# Reading a minibinder's interface with an Xcc1710-like domain

A phenylalanine in a loop is the only phenyl ring at this site, among aliphatic side chains, threonines and scattered charges. It belongs to the target, an Xcc1710-like domain-containing protein from a Gammaproteobacteria bacterium, paired here with a helical minibinder of 77 residues. Every structure and binding outcome described here is computed, not measured.

Target sequence: MKETYNSLIESVGSGKIQYQGKWYEESLIIGIDKIIYPWKHPGVADLEVSDFESAFEGNTEVILLGTGRKQVFPDTHLVTKILKRGVGIEVMDSKSACRTFNLLVSEYRRPLAMLMLE

Starting binder: MLTKEDRKELDFLIKRHLKYVRIHKEEGVSKEMLRRSYDLFKFNQLVYFRDKGGEEAVKAVREIMKDVRKEVEKIVN

In silico complex, binder last:
Amino acid sequence: MKETYNSLIESVGSGKIQYQGKWYEESLIIGIDKIIYPWKHPGVADLEVSDFESAFEGNTEVILLGTGRKQVFPDTHLVTKILKRGVGIEVMDSKSACRTFNLLVSEYRRPLAMLMLE
Amino acid sequence: MLTKEDRKELDFLIKRHLKYVRIHKEEGVSKEMLRRSYDLFKFNQLVYFRDKGGEEAVKAVREIMKDVRKEVEKIVN
């Protein structure tokens, strides 16, 4: 399981995460075989389908939208559009998103963690 | 067992999820994707409430989610 282990988020701190030995202090997107850093995004209420293109360009099964210190729900119609693209999505605080990412990776799933770091 | 505060929070999240299932179905999301959305929602709650109340909380959430699964199937079908 070395490959799965190397794909795990190692630490979550206040406003930062550690992934593959490096600390990230700005919002980022982590997938099985990609990293987008920094991730420039609007606030949750202003997210659009185009902000999720990295999930649609690959074989992402589920988006984990980490909205920072607490869960903030995006527009329902945005979620509908994403689901209609055949990609699952769940919204949670960013700490939970990191933990869920690790669990799904360990089960050989293909999550994409989109992490807002406040 | 969940604390009163945690149960209130879970009930709110469940009510919100069921509202989303209805909206997404009405907007044409497939049955498969609605079921996958429920599976992910359940998983999220188990992770979240384990942090708050350990394995006792997980046991309680898992039991509650059985009823939520039935409600989702009523909407999906």

Each mutant is compared with the baseline, the best design up to that point.

## F41G

What happens when binder F41, in helix 2, loses its side chain? F41G brings a large predicted loss. The ring only grazes target E90, yet without it the binder cannot be placed reliably. That contact hardly explains the result; glycine may destabilize the helix or leave a hole in the binder. F41 stays.

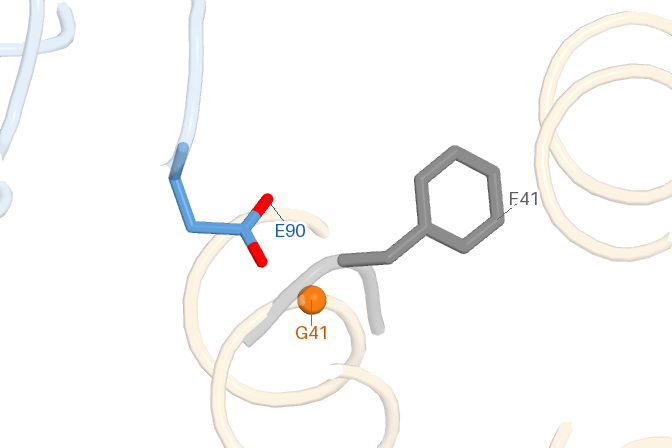
F41G beside target E90, with the old side chain gray, the new one orange and target residues blue. These views use one predicted model apiece and draw its polar contacts as dashes; the text counts only contacts that most of the models share.

## I23H

Can histidine stand in for binder I23 in helix 1? I23H underperforms in silico and is dropped. Both side chains rest against target T76, so the contacts give no clear reason. A polar ring may suit the threonine's methyl group less well than isoleucine does.

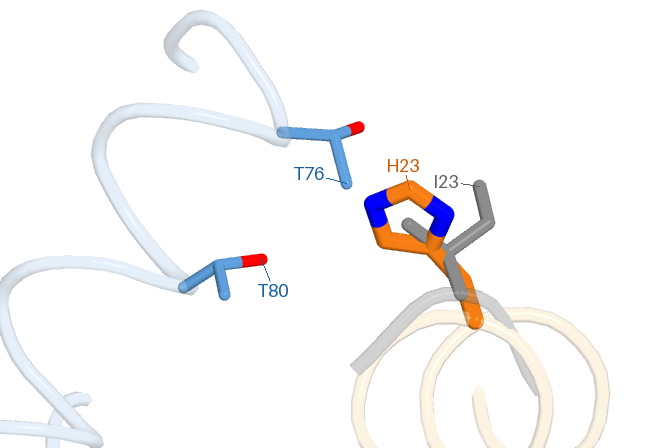
I23H with target T76 and T80.

## R36L

What comes of trading binder R36, in helix 2, for leucine? R36L gives a large predicted gain and becomes the baseline. Arginine hydrogen-bonds to the backbone of target E61, whereas leucine lies against V62 in a target strand. Farther along the helix, binder V47 gains contact with target S96 and R99. A compact hydrophobic residue plausibly lets the whole helix settle more closely.

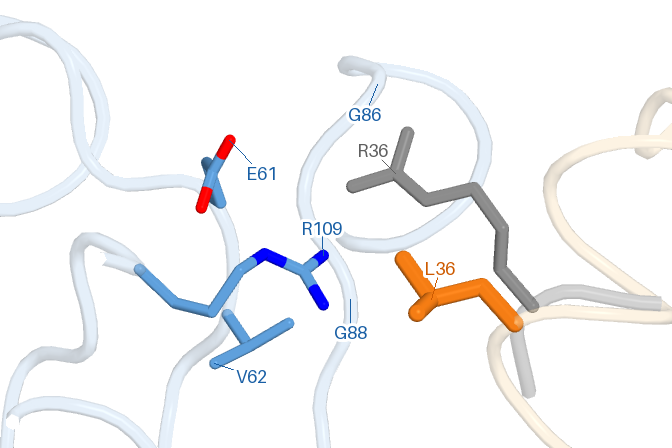
R36L with target E61, V62, G86, G88 and R109.

## Y20D

How does aspartate compare with binder Y20 in helix 1? Y20D is computed to be favorable and is carried forward. Both residues touch target T76 and hydrogen-bond to it, so the ring is dispensable for that pairing. Binder E27 also gains a hydrogen bond to target H77, perhaps because the shorter residue allows a closer approach.

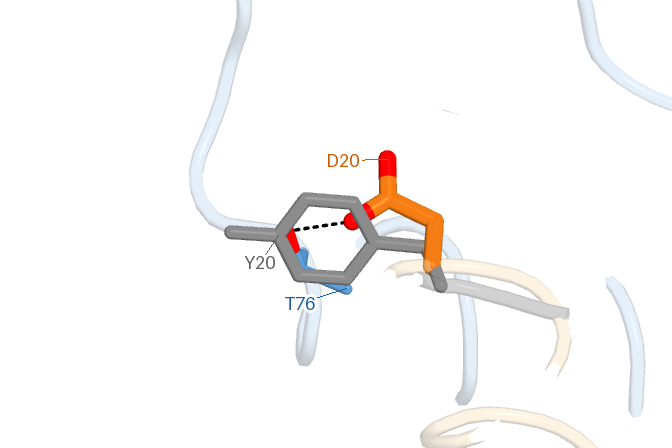
Y20D with target T76.

## M33Y

What does tyrosine do in place of binder M33 in helix 2? M33Y is a predicted loss, so methionine remains. Tyrosine keeps the contacts with target loop residues G86 and V87 and adds a hydrogen bond to the G86 backbone. The rigid ring may fit this loop less comfortably than a flexible chain, outweighing the extra bond.

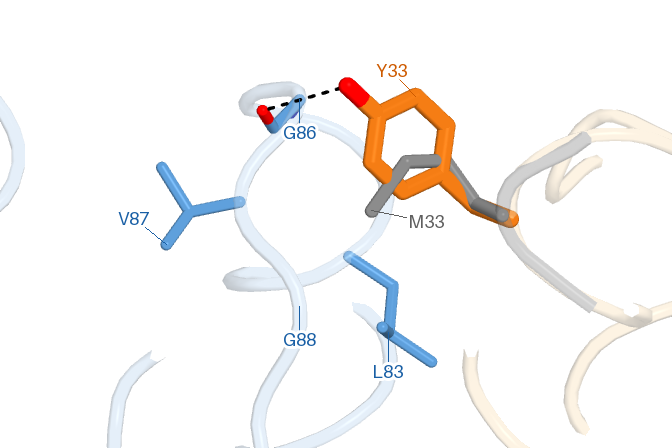
M33Y with target L83, G86, V87 and G88.

## E27Q

Does the charge on binder E27, in helix 1, matter? E27Q is computed to be about neutral, and E27 stays. Glutamine loses the hydrogen bond and packing with target H77 but retains contact with T80 and a backbone hydrogen bond to K84. The H77 bond alone therefore seems unlikely to explain the predicted gain from Y20D.

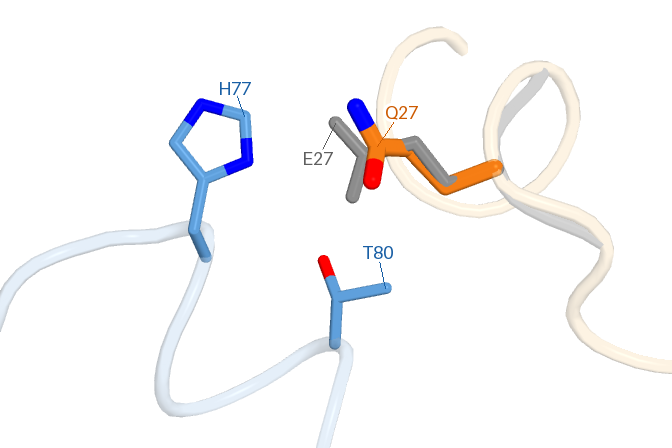
E27Q with target H77 and T80.

## L36V

What if binder L36 is shortened to valine? L36V performs about level with the baseline in silico, which keeps leucine. The packing against target V62 gives way to a faint contact with G88. This suggests that R36L owes much of its effect to removing the long, charged arginine.

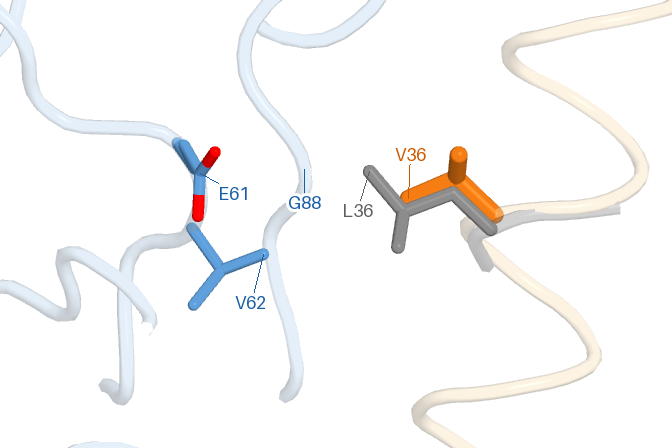
L36V with target E61, V62 and G88.

## F43L

Ring or branched chain at binder position 43 in helix 2? F43L outperforms the baseline in silico and is adopted. In that baseline, phenylalanine only brushes target L104, while leucine nestles against both T100 and L104. Its shape appears to match this face of the target helix better.

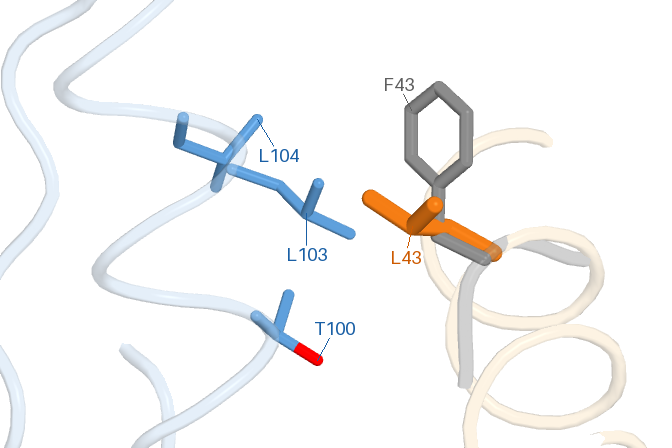
F43L with target T100, L103 and L104.

## L40M

How does methionine fare in place of binder L40 in helix 2? L40M makes little predicted difference and is not kept. Leucine spans target strand residues V62, G88, I89 and E90. Methionine holds only V62 and E90, and binder L36 loses its contacts with V62 and G88. This patch seems to tolerate looser hydrophobic packing.

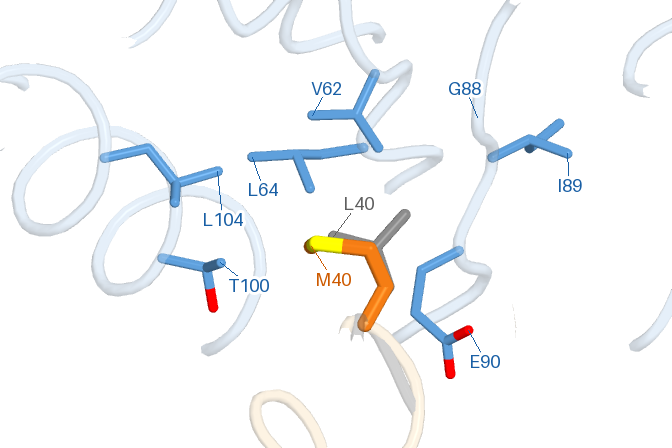
L40M with nearby target residues including V62, G88, I89 and E90.

## R69K

Does lysine differ from arginine at binder position 69 in helix 3? R69K leaves the prediction essentially unchanged, and R69 remains. Neither residue makes a lasting contact with the target, and the change preserves the positive charge.

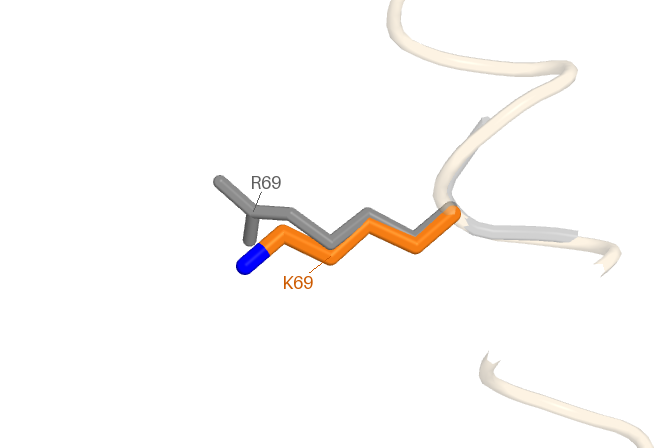
R69K, with no target residue near enough to draw.

## F41H

What does histidine do at binder position 41? F41H roughly ties the baseline in silico, so F41 is retained. Either ring makes only glancing contact with target E90. Set beside F41G, this suggests that the position needs some bulk or helical stability, which either ring can supply.

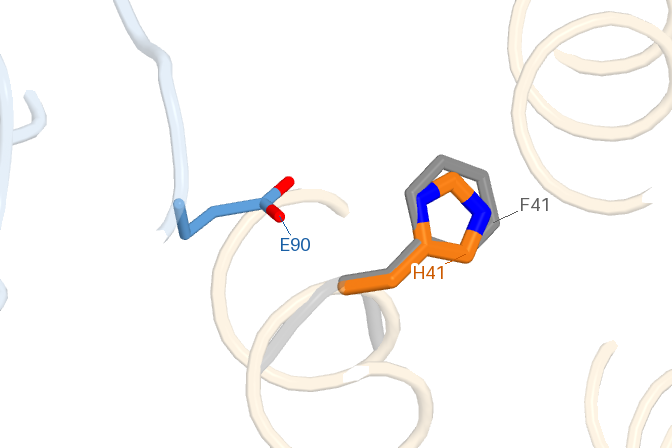
F41H with target E90.

## R16I

Which does the target's loop phenylalanine prefer, binder R16 in helix 1 or an isoleucine? R16I yields no clear predicted gain or loss, and arginine stays. Both lean on target F73, so the contact probably depends more on carbon surface than on charge.

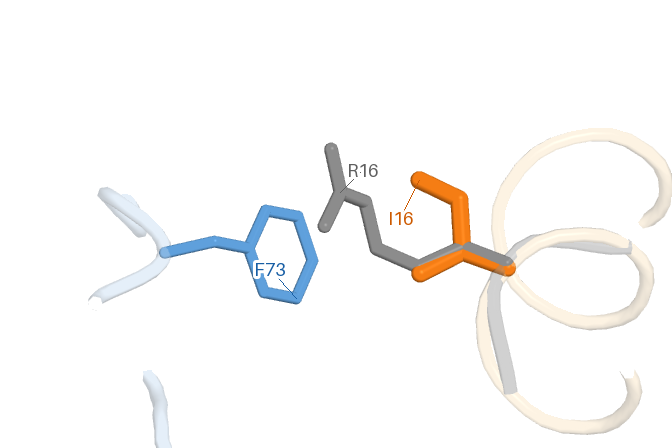
R16I with target F73.

## H24M

What follows when binder H24, in helix 1, becomes methionine? H24M comes out about even in silico and is set aside. Histidine touches target V79, T80 and L83 and hydrogen-bonds to T80; methionine keeps only L83. Neighbors may compensate, as binder E27 gains a hydrogen bond to T80 and binder V29 trades target K84 for T80.

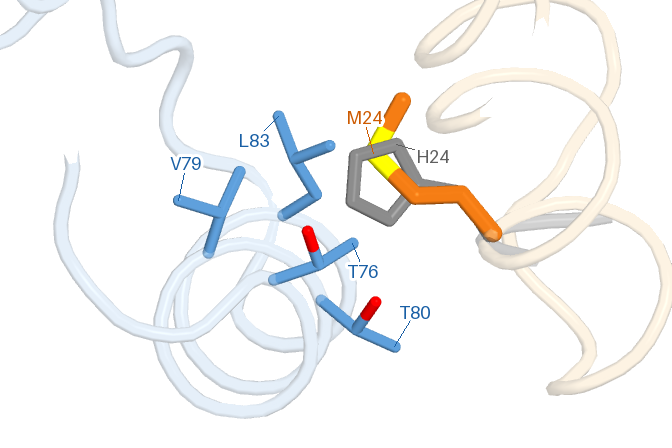
H24M with target T76, V79, T80 and L83.

## G28M

What does a side chain do at binder G28, in the loop after helix 1? G28M has little computed effect, and glycine stays. Both residues merely skim target K84. Binder M33 picks up a contact with target L83, without evident benefit.

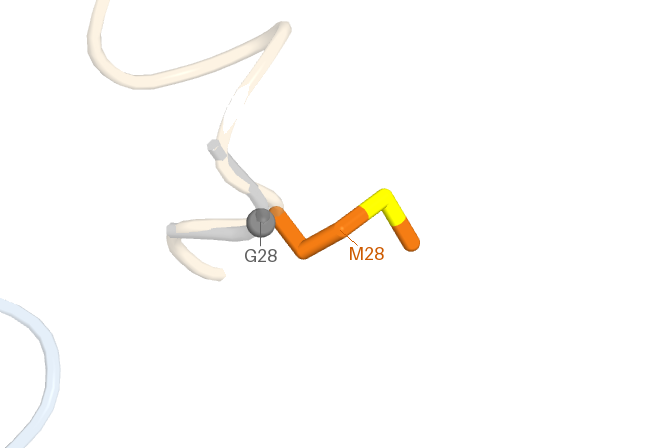
G28M, with no target residue near enough to draw.

## D51E

Does the length of the acid at binder position 51, in helix 2, count? D51E is predicted to match the baseline, which retains aspartate. Both form a salt bridge with target R99, and glutamate also packs against it. Either length apparently brings the charge within reach.

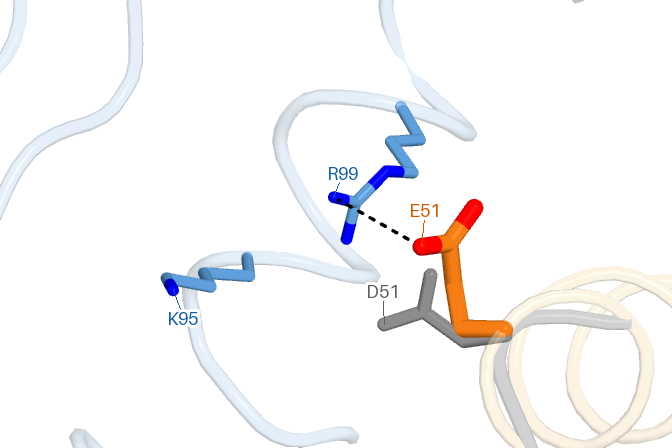
D51E with target K95 and R99.

## N44V

What if binder N44, in helix 2, gives way to nonpolar valine? N44V is roughly neutral in silico, so N44 stays. Valine still contacts target E90 and M92 but loses the hydrogen bonds to E90 and the V91 backbone. Binder F41 and L43 gain contacts with target E90 and L103, respectively, while binder L36 and L40 lose target G88 and binder V47 loses target S96. Asparagine's bonds may do little more than repay the cost of removing its amide from water.

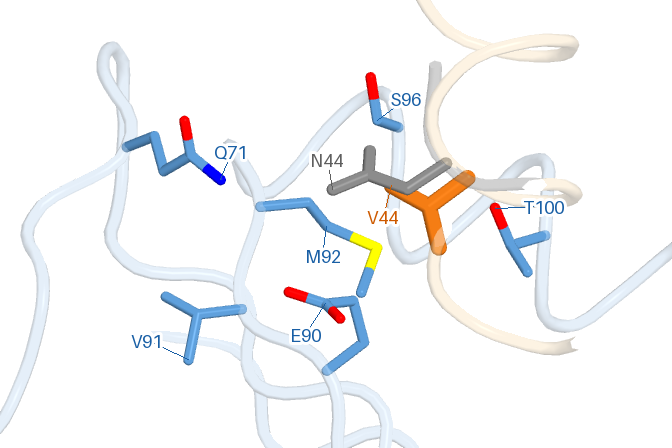
N44V with nearby target residues including E90, V91 and M92.

## V29M

How does a longer chain fare at binder V29, in the loop before helix 2? V29M is computed to be unfavorable and is discarded. Methionine keeps valine's contacts with target L83 and K84 and adds T80, while binder M33 gains L83. These additions do not explain the loss; ordering a flexible chain or shifting the loop may carry a cost.

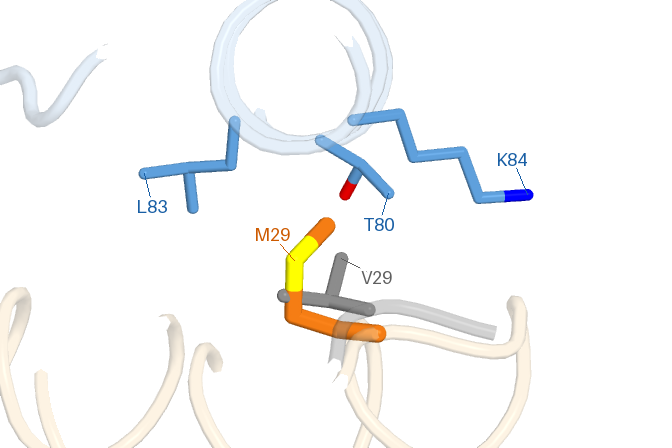
V29M with target T80, L83 and K84.

## The resulting design

The best design combines R36L, Y20D and F43L. It far outperforms the start in silico, and its interface is predicted with confidence.

Final binder: MLTKEDRKELDFLIKRHLKDVRIHKEEGVSKEMLRLSYDLFKLNQLVYFRDKGGEEAVKAVREIMKDVRKEVEKIVN

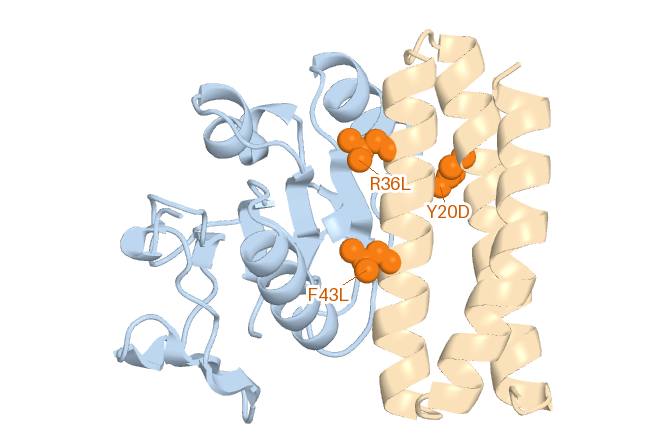
The final complex, with the target pale blue, the binder pale orange and the side chains changed by R36L, Y20D and F43L as orange spheres.

## What this target wants

Along binder helix 2, the predictions favor moderately sized aliphatic residues: leucine or valine at 36 and leucine or methionine at 40 over the target strands, and leucine at 43 against target T100 and L104. Binder V47 and an acid at 51 meet target R99, while position 44 accepts asparagine or valine.

On binder helix 1, they favor aspartate at 20 and isoleucine at 23, both against target T76. Binder positions 16, 24 and 27 cover target F73 and the helix bearing T80, and each tolerates the alternative tried.

The predictions argue against glycine at binder position 41 and arginine at 36 above all, and also against tyrosine at 20 or 33, histidine at 23, methionine at 29 and phenylalanine at 43. Extra contacts or hydrogen bonds alone do not ensure a predicted gain.